The target is the bacterial chemotaxis protein CheW.

Target sequence: MDMDAFDGDEDAQKGKFLTFHLANEDYGIEIRFVTEIIGIQKITEVPEMPDYVKGVINLRGKVIPVMDVRRRFRLPPREYDDRTCIIVVDVGSRAVGLVVDKVNEVADISDSQIEPAPRAGSDKAGQYIRGMGKIGDEVKILLDVNRLLFDEELAGLGS

Starting binder: GYSFEVPYDEDLEKRLREKLKGKYKQLRILLQVAMKKALEDPENRRAELTGTVGGKTVRVIAEISENNIVRFTFNDEEIAEFVKRLLEEQ

Predicted starting complex, target first:
């Protein structure tokens, strides 16, 4: 055994996910983007926003837009309750609160546990999905936070 | 704030999962995210996370020393003492 063969430990450290529920499905995002996990609070509606942008919240003086992830994914609507969470993610150039049904677990998911998402049709089926993460007997829908926050529909329609 | 220290090792993750389940799951998730974010910031080895536990706003700071000691700091004394006792054995 070569003493230099320790590269495998880096893969185990990279795959840290926060999982959460939407409409009875399990989803996951990388924890490196997560900065807050808070209960639902007053969201100030902002006019002329896409229907999935619920409004803004004030976090210690910083105004953070909030996306209703069920609406983003065109899932059935659900009334917010005391389990509803806002997961605040930050990708350097943007910080956004993601409203989800509830948080679930923190899980280690290495690249070897991630399979490609099934192709379910045209380009729409995989546009926010990074892959399917296997954890024991369960499968989690892993999201690409950058694509979720910077989709061309949101960013490119100003001209 | 209200602080305590524990060794950071693979058994800490197991103890968190075993001791903080059911209605304490959200507290466990806050601690786990704070620790893992602190590890992913090699320059500061520190992360602050805010979350809701039992209807309260909880702020937790995780700081991980070069000697693999994690210091948790909370804004709530009862939560700090509860977690400390759970992690020290009952």
């Amino acid at each position: 055994m070569d003493m230099d063969a320790f590269d495998g430990d880096e893969d185990a450290q990279k795959g840290k996910f926060l999982t959460f529920h939407l409409a009875n499905e399990d989803y996951g995002i990388e924890i490196r983007f997560v900065t807050e996990i808070i209960g639902i609070q007053k969201i100030t509606e902002v006019p002329e926003m896409p229907d999935y942008v619920k409004g803004v919240i004030n976090l210690r003086g910083k105004v953070i837009p909030v996306m209703d992830v069920r609406r983003r994914f065109r899932l059935p609507p659900r009334e917010y309750d005391d389990r509803t969470c806002i997961i605040v993610v930050d990708v350097g150039s943007r910080a956004v609160g993601l409203v989800v049904d509830k948080v679930n677990e923190v899980a280690d998911i290495s690249d070897s546990q991630i399979e490609p998402a099934p192709r379910a049709g045209s380009d729409k089926a995989g546009q926010y999905i990074r892959g399917m993460g296997k954890i024991g007997d369960e499968v989690k829908i892993l999201l690409d936070v950058n694509r979720l926050l910077f989709d061309e529909e949101l960013a490119g329609l100003g001209s | 704030g209200y602080s305590f220290e524990v060794p950071y090792d693979e058994d800490l993750e197991k103890r968190l999962r075993e001791k903080l389940k059911g209605k304490y799951k959200q507290l466990r998730i806050l601690l786990q995210v704070a620790m893992k974010k602190a590890l992913e910031d090699p320059e500061n080895r520190r992360a602050e996370l805010t979350g809701t536990v039992g209807g309260k706003t909880v702020r937790v700071i995780a700081e991980i020393s070069e000697n693999n000691i994690v210091r948790f700091t909370f804004n709530d004394e009862e939560i700090a003492e509860f977690v400390k006792r759970l992690l020290e054995e009952q």

Every structure and outcome here comes from prediction, not measurement.

With the starting binder as the reference, what does swapping I to W at position 29 do? On the binder's second helix, I29 rests against target V103, N104 and E105.

Result: The swap is computed to be strongly unfavorable. No reliable complex is predicted, perhaps because tryptophan is too bulky here.

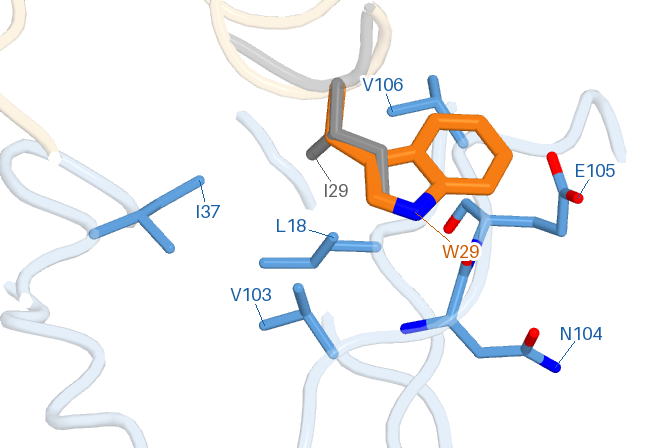
I to W at position 29 is overlaid on the reference pose, with the old side chain gray, the new one orange and target residues, including V103 and E105, blue. Throughout, dashed lines are the polar contacts of just the one model drawn; the text follows the consensus of the predictions, so the two can differ.

What about L to W at position 49? On the binder's second strand, L49 touches target T35 and I37.

Result: This design is computed to be unfavorable. Its placement is uncertain, and the large ring may fit poorly against the target's strand.

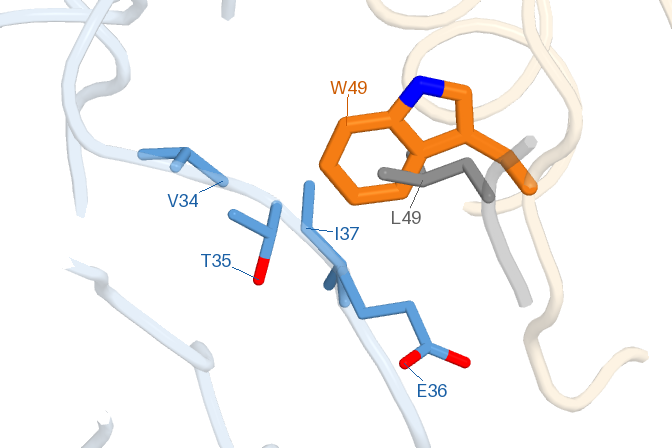
L to W at position 49, near target T35 and I37.

What if Q to G at position 26, K to I at 37 and T to R at 50 come together? On the second helix, Q26 grazes target C85 and V103, while K37 hydrogen-bonds to the backbone of target R32 and V34 and leans on V34. Strand residue T50 hydrogen-bonds to target E36 and pairs backbones with I37.

Result: The combination is computed to be unfavorable, with no dependable structure to show which swap is responsible.

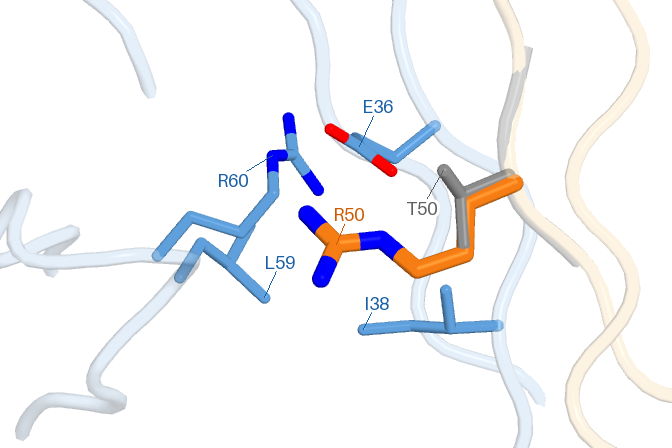
T to R at position 50, overlaid near target E36 and R60.

How do V to F at position 33, K to L at 36 and E to N at 40 fare, all on the second helix? V33 touches target I31 and V34. K36 lies against target K16, I31 and V106 and forms a salt bridge with D108. E40 brushes target K16, I31 and R32.

Result: Together they are computed to be unfavorable. The new contacts are uncertain, though losing the salt bridge may contribute.

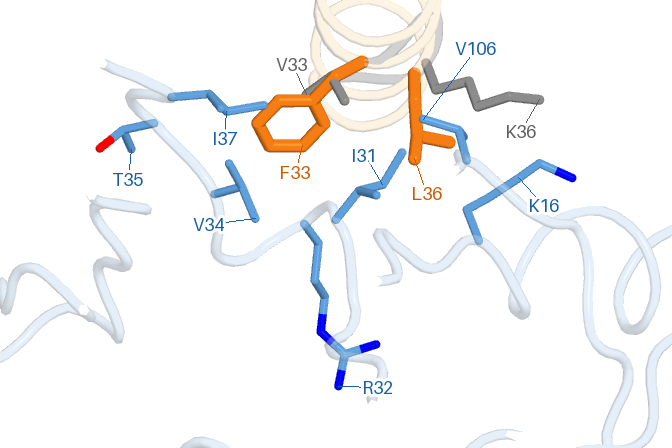
V to F at position 33 and K to L at 36, overlaid near target I31 and V106.

What happens with K to N at position 37, where lysine reaches the backbone of target R32 and V34?

Result: Asparagine is computed to be unfavorable. The binder finds no clear placement, possibly because the shorter, neutral side chain cannot replace lysine's bonds.

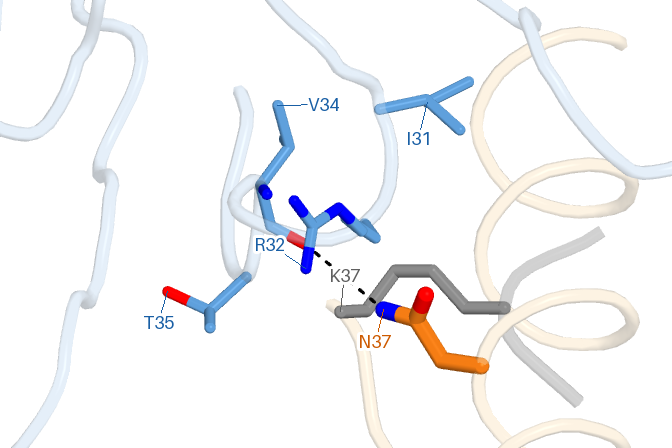
K to N at position 37, near target R32 and V34.

What about I to F at position 29, V to E at 33 and K to H at 37? I29 meets target V103 through E105, V33 meets I31 and V34, and K37 meets R32 and V34.

Result: This design is computed to be strongly unfavorable and yields no trustworthy complex. A charge beside nonpolar target residues is one possible cause.

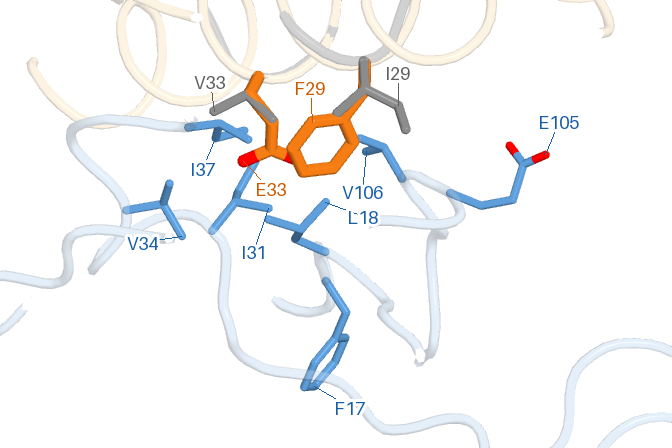
I to F at position 29 and V to E at 33, overlaid near target I31 and V106.

What does K to I at position 37 do alone, replacing the lysine bonded to target R32 and V34?

Result: It is computed to be strongly unfavorable, with no settled placement. Isoleucine's side chain cannot hydrogen-bond, which may matter, but the contacts do not explain why the earlier combination containing it loses less.

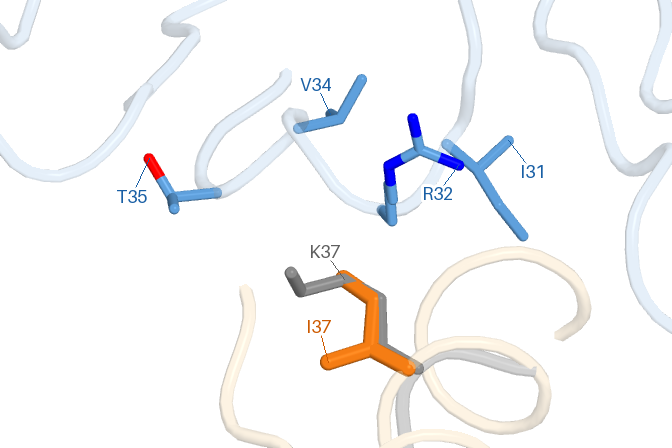
K to I at position 37, overlaid near target R32 and V34.

And K to E at position 37, beside that same target backbone?

Result: Glutamate is computed to be strongly unfavorable. No reliable contacts emerge, but backbone carbonyl oxygens plausibly prefer a positive donor to a negative acceptor.

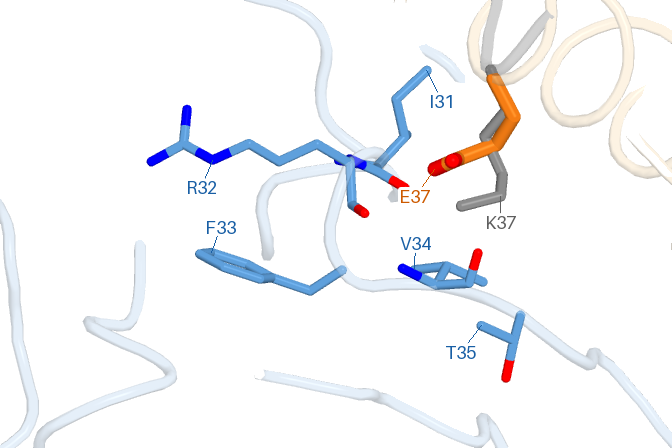
K to E at position 37, overlaid near target R32, F33 and V34.

What follows from K to L at position 25, I to H at 29 and K to W at 37? Helix residue K25 touches and hydrogen-bonds to target N104, I29 covers V103 through E105, and K37 bonds to R32 and V34.

Result: The set is computed to be strongly unfavorable, leaving the complex uncertain. Lost hydrogen bonds and disturbed packing could both contribute.

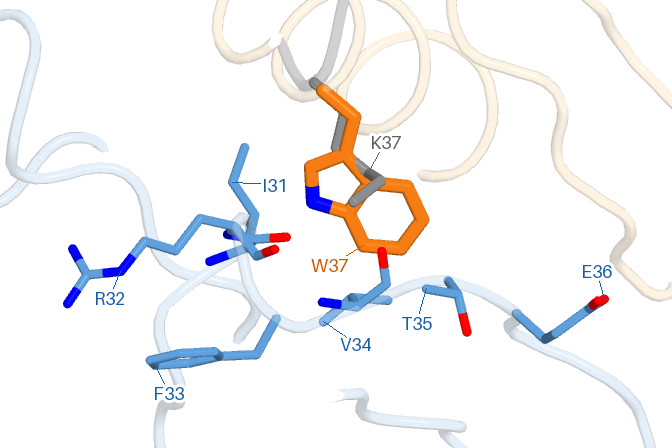
K to W at position 37, overlaid near target R32 and V34.

How does E to R at position 40 fare, where glutamate skims target K16, I31 and R32?

Result: Arginine is computed to be unfavorable. The placement is unclear, but repulsion from positive K16 and R32 is a reasonable guess.

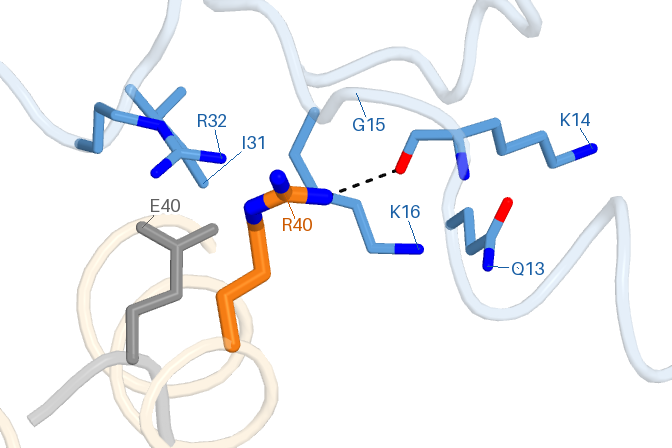
E to R at position 40, near target K16 and R32.

What about Y to F at position 8, E to M at 40 and L to I at 49? Loop residue Y8 has no consistent target contact, E40 skims target K16, I31 and R32, and L49 touches T35 and I37.

Result: This design is computed to be strongly favorable and becomes the reference. F8 still lacks a steady partner, M40 settles against target K16, I31 and R32, and I49 meets V34, T35 and E36. Binder R17 and K25 gain salt bridges to target E105, while K37 loses its bond to R32 and its packing against V34. Methionine may suit I31 and the hydrocarbon stems of K16 and R32, but no single swap can be credited.

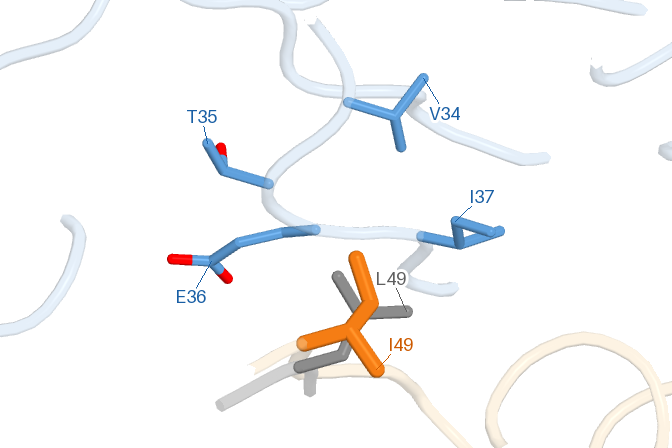
L to I at position 49, near target V34 through I37.

What does K to P at position 23 do, at a loop residue with no lasting target contact?

Result: Proline is computed to be strongly favorable and is carried forward. It makes no steady contact either, and binder K25 loses its salt bridge to target E105. The contacts do not explain the gain, though proline may stiffen the loop before the second helix.

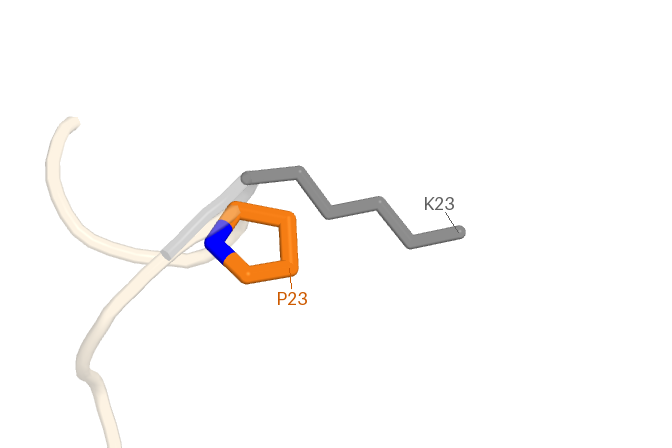
K to P at position 23, with no target residue close enough to draw.

What about L to A at position 39, where the helix leucine presses against target G8 and D11?

Result: Computed to be favorable, this swap joins the reference. A39 only grazes target A12, while binder E10 gains packing with target F6, and I29 with E105. Binder F8 and K25 lose packing with target F6 and N104, respectively, and R28 loses its salt bridge to E105. A smaller side chain may let the target's N-terminal segment settle differently.

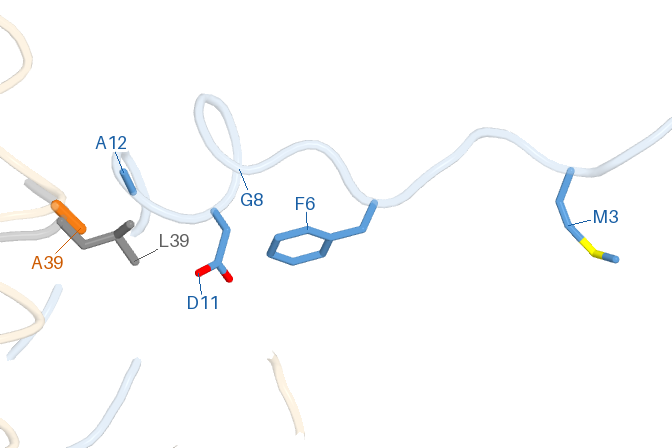
L to A at position 39, near target G8, D11 and A12.

How do K to R at position 25, K to L at 37 and T to Q at 50 fare? K25 bonds to target V103's backbone near the like-charged K102. K37 touches target I31 and R32 and bonds to V34's backbone. T50 pairs backbones with target T35 and I37 and touches E36.

Result: The trio is computed to be strongly unfavorable, without a dependable complex. Losing K37 is a plausible cause, though it is not isolated here.

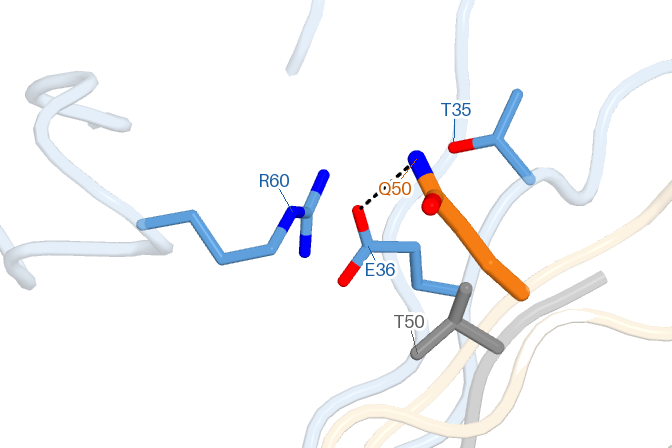
T to Q at position 50, near target T35, E36 and R60.

What happens with R to Q at position 28, a helix residue that now just brushes target N104?

Result: The swap is computed to be about neutral, so the reference stays. Q28 has no steady contact. Binder E13 and K36 approach like charges at target D108 and K16, while K25 leaves target K102 and loses its bond to V103. Arginine seems to contribute little here.

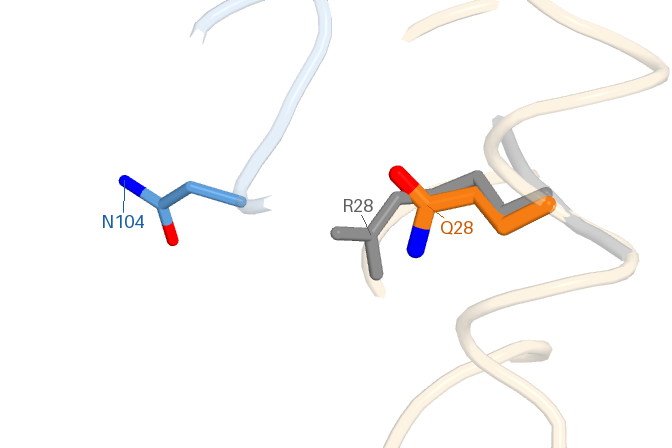
R to Q at position 28, near target N104.

The best design carries F8, P23, A39, M40 and I49, and is computed to be strongly favorable against the start, with a confidently predicted interface.

Final binder: GYSFEVPFDEDLEKRLREKLKGPYKQLRILLQVAMKKAAMDPENRRAEITGTVGGKTVRVIAEISENNIVRFTFNDEEIAEFVKRLLEEQ

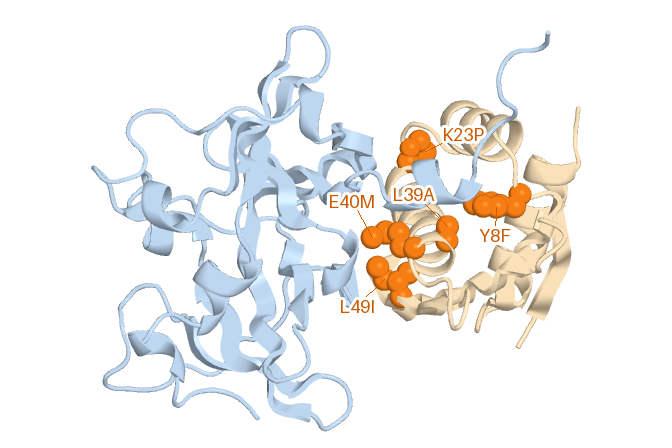
The final complex, with the target pale blue, the binder pale orange and the changed side chains as orange spheres.

The predictions favor a binder that lays a helix across target I31, V103 and V106 and pairs a strand, through T50 and T52, with target T35 to G39. They favor moderately sized nonpolar side chains at binder positions 29, 33, 40 and 49, lysine at 36 facing target D108, and especially lysine at 37 reaching the target backbone. Evidence for 33 and 36, and for M40 and I49, comes only from combined swaps. Proline at 23 and alanine at 39 help with little direct contact. The predictions argue against tryptophan at 29 or 49, arginine at 40, and every tested replacement of K37.